User: What is the target?

Expert: It is RsmD, a methyltransferase that modifies guanine 966 of 16S ribosomal RNA.

User: Here are the sequences.

Target: MRIISGKYAKRNLFTLKSNRTRPTSDKVKESLFNSLGQFFDGGNVLDLYAGSGALGIEAVSRGYDRASLVDINRAACSIIKKNVALTKEEAKFSVYNMRSNVALKTFAENGEKFDLVFLDPPYAKEKIAKDMQQMNNLGLLNENAIIVAETDDHTELGNIEGFLLIKDHHLGKTIVRIYRKDK

Starting minibinder, 64 residues: MTREEKEDEIKDLLLDFKYRFEFYEEVAERVVKTGDPEDIQTMNDAMEDMADILKMMVAVLNAN

A model of the two together, with the target as the first chain:
């Protein structure tokens, strides 16, 4: 897996050895960012189930200011720290080894707000809508914030109050849904 | 915490535990096959993740 575009382009990222989730392919990342935009003029990123940190690191490579990278898995967080070090801009990243709901409450206590959020949880059906509602309830989202939710092709998410579905990408066995915060 | 809040938190913790246990199983299988010291460390990390979740469950069950 590598960073595709921006200031970190072509750097190879470490990945955790696991068959539980397929890593986001370079092709899926390219398709996703083509829909979001090629380059960005700042903003705050959250990768709430970061894995290797690839999506959050790609966003910063393309012009976001900072990324918060969260994973419950200690081994994943060690990989994330290695990948952040490859950027030579560690100060732009914060790595959190904690449960997603604990991280969201921590961000709220610190007054954090996000412009772009990636959600690729295990058990996506149970987690994505709940996370989106909690982020909205805790005031964690800036005006026009974008939520990118990744699921398998069997997961139905339904209407999520407070969010507008902008686009629905079917990319092999993966569905990537792009939402915008509604008001 | 209300009873409903406790039940919801326990359900979330059980999902997190299941996720960590599945990862532990995968790594433990590699350790048995290879004995790789890095995988042994990863297995130990997964066991610590599971222990932390169990402690959180006890705390939720004992909350007033």
């Amino acid at each position: 897996m590598r960073i595709i575009s921006g200031k970190y382009a072509k750097r190879n990222l470490f990945t955790l050895k696991s068959n539980r989730t397929r890593p986001t392919s370079d092709k899926v990342k390219e398709s996703l960012f083509n829909s979001l935009g090629q380059f960005f003029d700042g903003g705050n990123v959250l990768d709430l189930y970061a894995g290797s940190g690839a999506l959050g690191i790609e966003a910063v490579s393309r012009g976001y200011d900072r990324a918060s990278l969260v994973d419950i898995n200690r081994a994943a967080c060690s990989i994330i720290k290695k990948n952040v070090a490859l950027t030579k801009e560690e100060a732009k990243f914060s790595v959190y080894n904690m449960r997603s709901n604990v991280a969201l409450k921590t961000f709220a206590e610190n007054g954090e707000k996000f412009d772009l959020v990636f959600l690729d949880p295990p058990y996506a059906k149970e987690k994505i809508a709940k996370d989106m509602q909690q982020m909205n309830n805790l005031g964690l989202l800036n005006e026009n914030a974008i939520i990118v939710a990744e699921t398998d092709d069997h997961t139905e998410l339904g209407n999520i109050e407070g969010f507008l579905l902008i686009k629905d990408h079917h990319l092999g066995k993966t569905i990537v849904r792009i939402y915008r915060k509604d008001k | 915490m209300t009873r409903e809040e406790k039940e919801d938190e326990i359900k979330d913790l059980l999902l997190d535990f299941k996720y960590r246990f599945e990862f532990y199983e995968e790594v433990a299988e590699r350790v048995v096959k290879t004995g790789d010291p890095e995988d042994i460390q990863t297995m130990n990390d997964a066991m610590e993740d599971m222990a932390d979740i169990l402690k959180m469950m006890v705390a939720v069950l004992n909350a007033n």

Where does the binder sit?

Expert: Its two helices lie against a basic surface. The target contributes loop residues L16 to T21, I72, N73, R99, P122 and Y123, and helical residues R74, A75, N101, E126, K127 and K130. All structures and binding effects here are computed predictions, not experimental measurements.

User: With the starting design as the current lead, what does D to W at position 52 do?

Expert: Binder D52, in the second helix, forms a salt bridge with target R74. The mutant ranks far lower, and the model cannot place it reliably. Trading a complementary charge for a bulky ring probably suits this spot poorly.

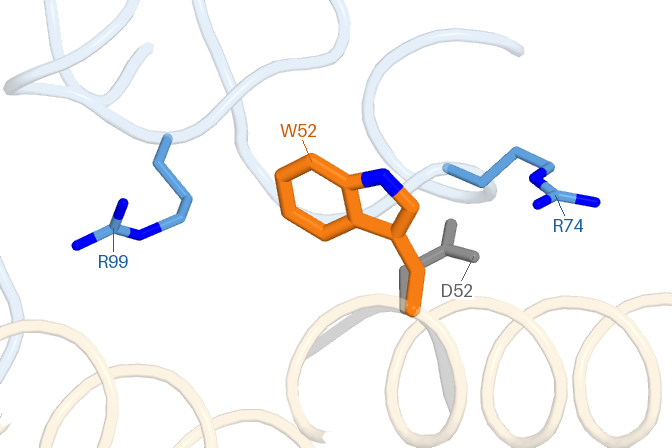
D to W at position 52 near target R74 and R99, with the old side chain gray, the new one orange and target residues blue. Each close-up shows one of several predicted models, with close polar atoms joined by dashes; the text goes by what most predictions agree on, which may be fewer bonds.

User: What about F to Y at position 23?

Expert: Binder F23, in the first helix, rests against target L16, S18, N73 and A75. The mutation is expected to reduce affinity. Tyrosine keeps only L16 and N73, and binder Y19 loses touch with target Y123. The added hydroxyl may be hard to accommodate.

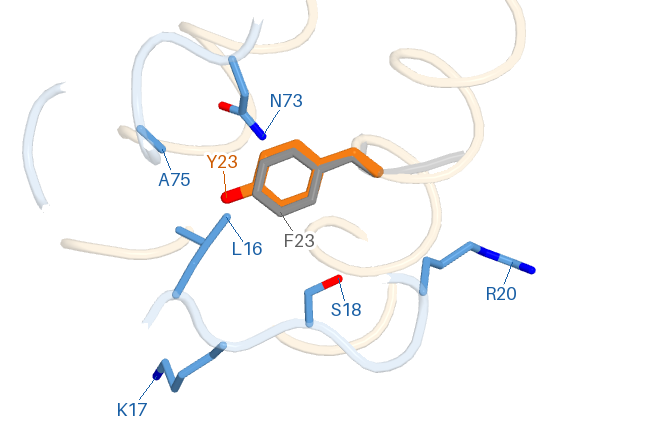
F to Y at position 23, with target L16, S18, N73 and A75.

User: And E to A at position 22?

Expert: This first-helix glutamate hydrogen-bonds to target Y123 and meets target R20 through a salt bridge, packing and a backbone hydrogen bond. By the model, the mutant is less likely to bind. Alanine retains only the packing, which suggests the polar interactions matter.

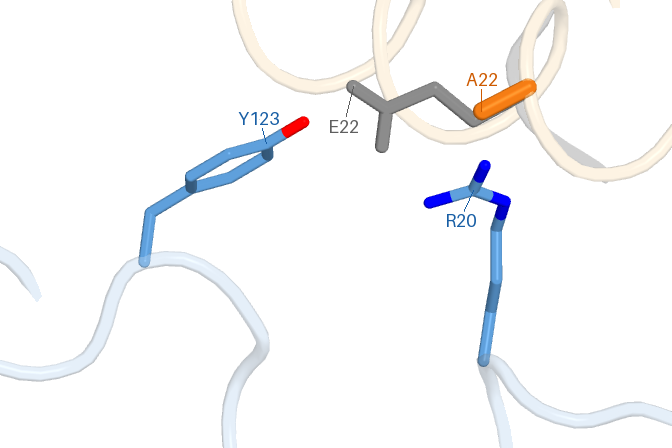
E to A at position 22, with target R20 and Y123.

User: E to K at position 26?

Expert: One helical turn further on, binder E26 lies against target S18 and N19, hydrogen-bonding to S18 and the N19 backbone. A large drop in affinity is predicted. Lysine merely rests on N19, while binder Y19 loses target Y123 and binder E22 stops packing against target R20. Positive charge is probably unwelcome beside the target's K17 and R20.

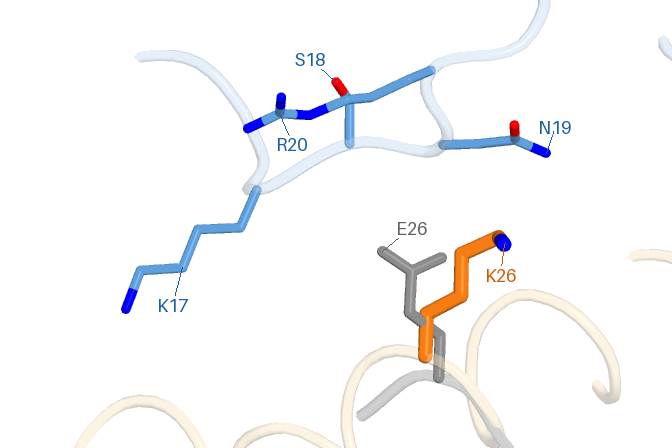
E to K at position 26, with target K17, S18, N19 and R20.

User: What happens with F to L at position 23?

Expert: This replaces the ring lying among target L16, S18, N73 and A75. The mutant ranks far below the current lead, with no dependable binding arrangement. Taken with the tyrosine result, this suggests a space fitted to phenylalanine, where hydrophobicity alone is insufficient.

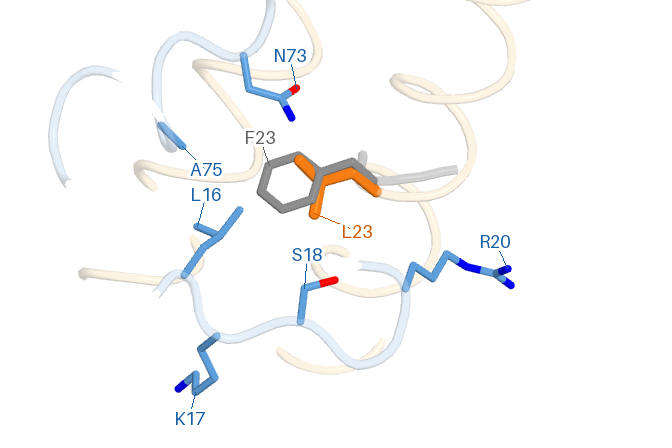
F to L at position 23, with target L16, S18, N73 and A75.

User: D to Y at position 39?

Expert: Binder D39, early in the second helix, pairs with target K17. The model finds the mutant much less likely to bind and leaves its position uncertain. Tyrosine cannot form the salt bridge, which may help anchor this end.

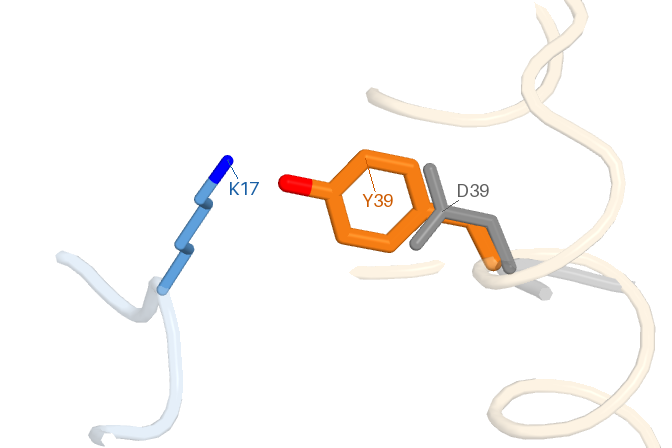
D to Y at position 39, with target K17.

User: How about L to K at position 13?

Expert: Binder L13, in the first helix, leans on target R99. Affinity is expected to fall sharply. No trustworthy pose emerges, but repulsion between lysine and arginine is a plausible cause.

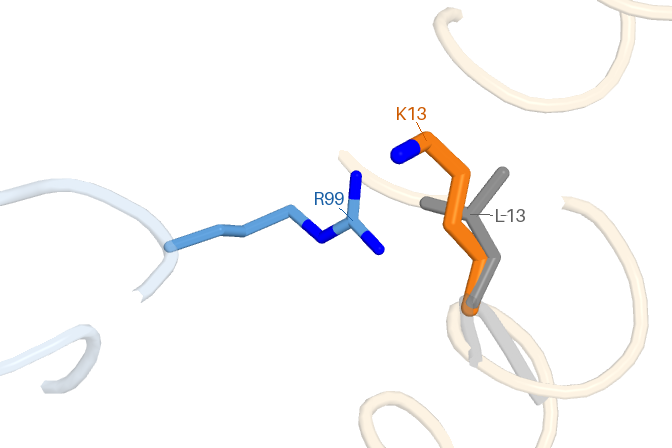
L to K at position 13, overlaid on the current lead's pose, with target R99.

User: E to L at position 48?

Expert: Binder E48, in the second helix, only grazes target R74. The mutant ranks higher and becomes the current lead. L48 packs against R74 and makes a backbone hydrogen bond with it, although binder Y19 loses target Y123 and binder F23 loses target S18. Leucine probably covers the arginine's nonpolar stem, while binder D49 and D52 already answer its charge.

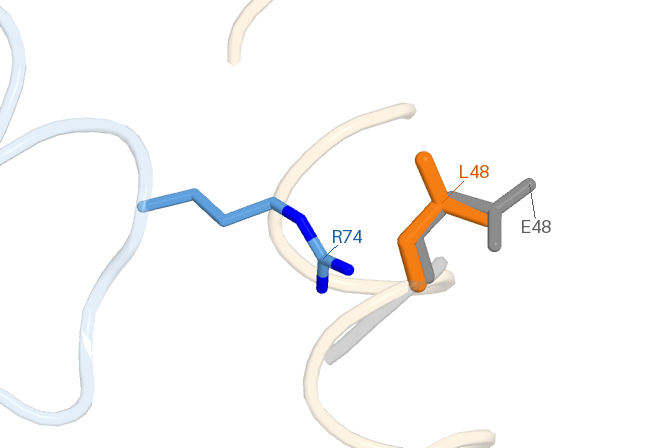
E to L at position 48, with target R74.

User: With L48 in place, what does Y to L at position 19 do?

Expert: Binder Y19, in the first helix, sits against target I72 and P122. The change is predicted to reduce affinity greatly. Leucine touches only P122, and binder L15, D16 and K18 lose their respective contacts with target E126, K127 and Y123. The ring seems to span this hydrophobic patch and steady its neighbours.

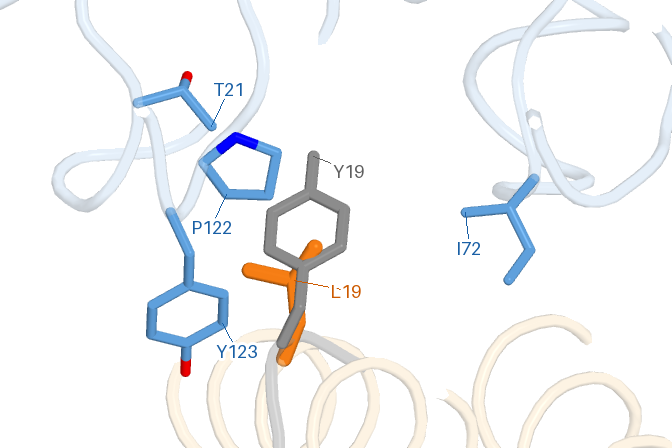
Y to L at position 19, with target I72, P122 and Y123.

User: D to F at position 45?

Expert: Binder D45, in the second helix, rests against target R74. The ranking is about the same, so the current lead stays. Phenylalanine touches both R74 and A75, but binder D12 loses its salt bridge to target K130, perhaps offsetting the gain.

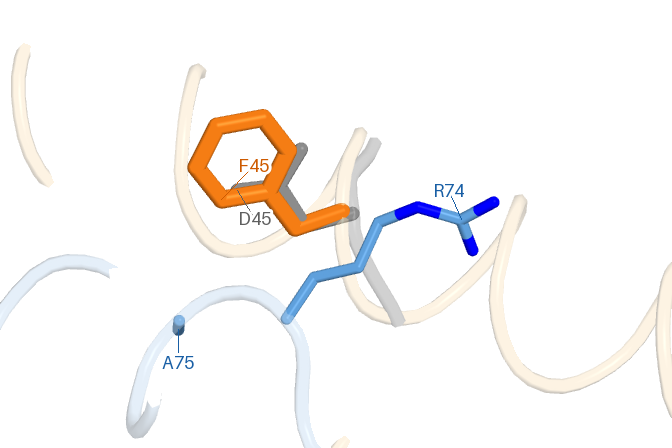
D to F at position 45, with target R74 and A75.

User: And Q to E at position 41?

Expert: This second-helix glutamine has no lasting contact with the target. Predicted affinity is essentially unchanged, and the mutation is not kept. Glutamate makes no lasting contact either, so the charge probably lies too far from a partner.

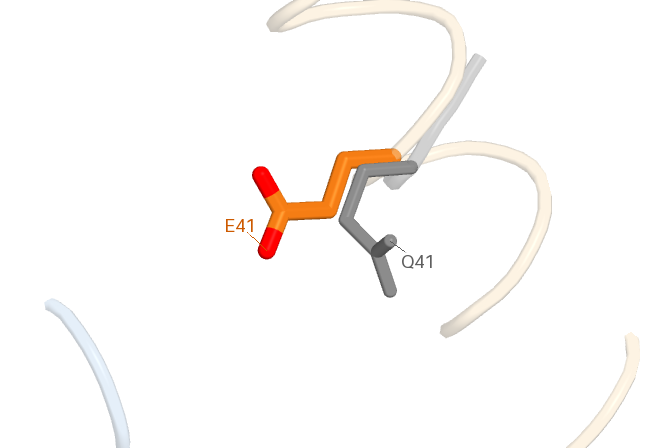
Q to E at position 41, with no target residue near enough to draw.

User: What does L to K at position 13 do now that L48 is present?

Expert: Binder L13 still lies against target R99. Again the mutant ranks far lower. This time a pose is available: lysine brings its positive charge close to R99, and binder E9 loses its salt bridge to R99 and its hydrogen bond to target N101. That supports repulsion as the explanation.

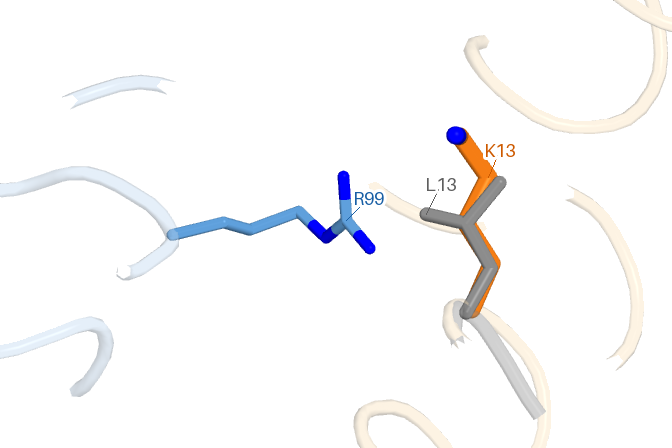
L to K at position 13 in the L48 design, with target R99.

User: E to Y at position 26?

Expert: In the current lead, binder E26 rests on target S18 and N19 and hydrogen-bonds to S18 and the backbones of N19 and R20. By the model, binding is about as likely as before, so E26 stays. Tyrosine keeps the packing without the hydrogen bonds, and binder Y19 regains target Y123. The acid thus looks replaceable, and lysine's result more likely reflects its positive charge.

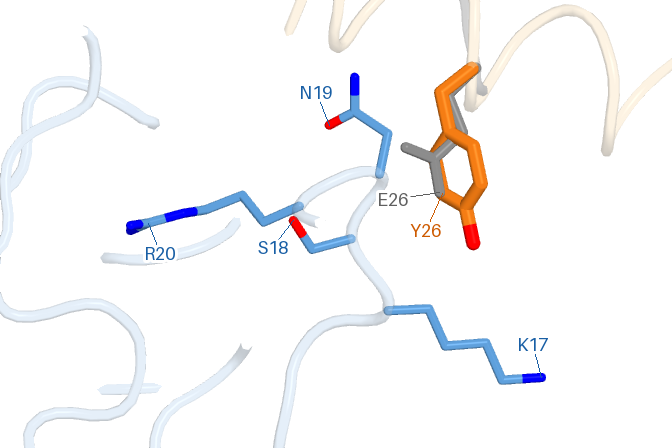
E to Y at position 26, with target S18, N19 and R20.

User: R to I at position 20?

Expert: The binder's R20, in the first helix, contacts target I72 and N73 and hydrogen-bonds to N73. The mutation is expected to enhance affinity greatly, making this the current lead. Isoleucine touches only N73 and binder L48 loses its backbone hydrogen bond, but binder F23 gains contact with target S18 and A75. Removing a long, positive side chain from a basic surface may let the helix settle better.

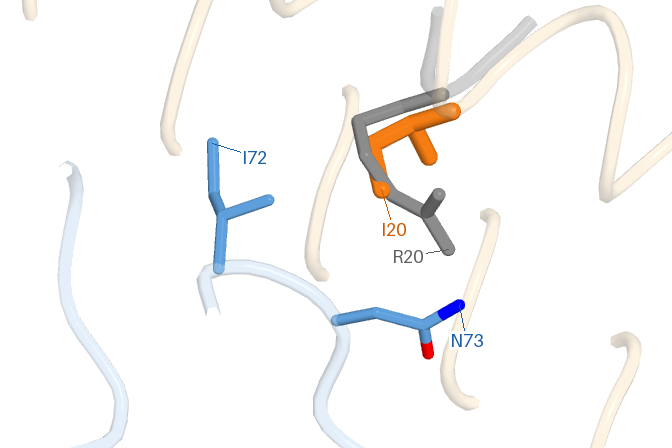
R to I at position 20, with target I72 and N73.

User: With L48 and I20, what about Y to R at position 19?

Expert: Binder Y19 still spans target I72 and P122. The mutant falls far down the ranking. Arginine keeps P122 and forms a salt bridge with target D71, but loses I72, while binder D16 loses its salt bridge to target K127. As with leucine, the ring's packing appears hard to replace.

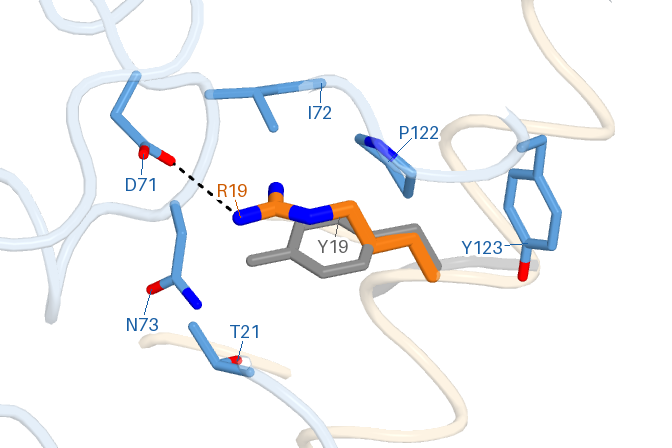
Y to R at position 19, with target D71, I72 and P122.

User: And D to F at position 45 in this background?

Expert: Binder D45 still touches target R74. Expected affinity hardly moves, and D45 stays. Phenylalanine again adds contact with target A75, this time with no loss elsewhere, so that extra packing seems to contribute little.

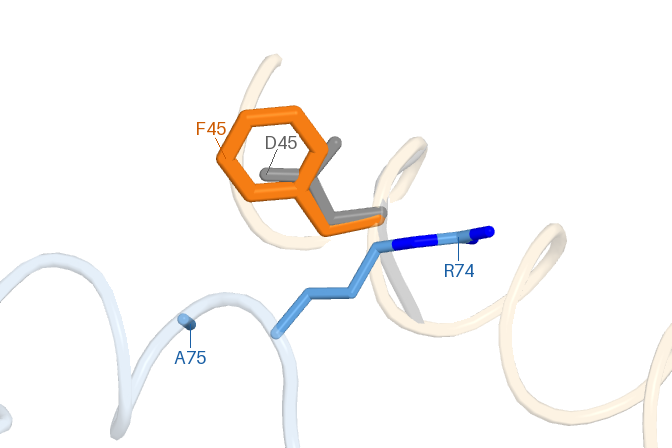
D to F at position 45 in the L48 and I20 design, with target R74 and A75.

User: Which design is best overall?

Expert: The one combining E to L at position 48 with R to I at position 20. It ranks far higher than the start, with a confidently predicted interface.

Its sequence: MTREEKEDEIKDLLLDFKYIFEFYEEVAERVVKTGDPEDIQTMNDAMLDMADILKMMVAVLNAN

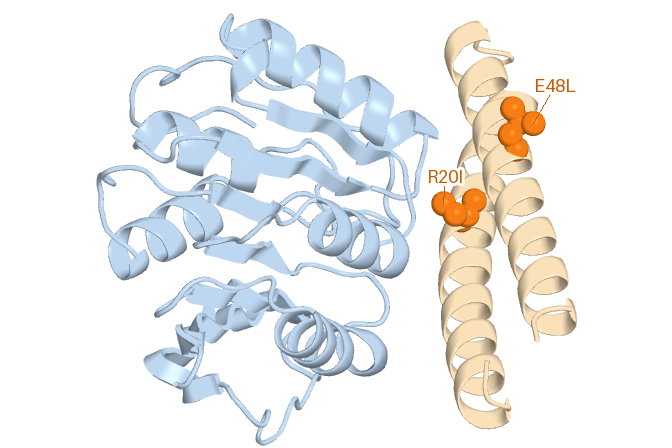
The final complex, with the target pale blue, the binder pale orange and the changed side chains as orange spheres.

User: What does this target want from a binder?

Expert: The predictions favor an aromatic centre surrounded by acids. Binder Y19 covers target I72 and P122, and binder F23 fits among target L16, S18, N73 and A75. Binder E22, D39 and D52 meet target R20, K17 and R74. Binder E9, D12, D16 and D49 also form salt bridges, though no mutant tests them directly.

Aliphatic side chains suit binder positions 13, 20 and 48, against target R99, N73 and R74. Position 26 accepts glutamate or tyrosine, and positions 41 and 45 tolerate the changes tried. The predictions argue against replacing either central ring, removing the acids at binder positions 22, 39 and 52, or placing positive charge at 13, 19, 20 or 26.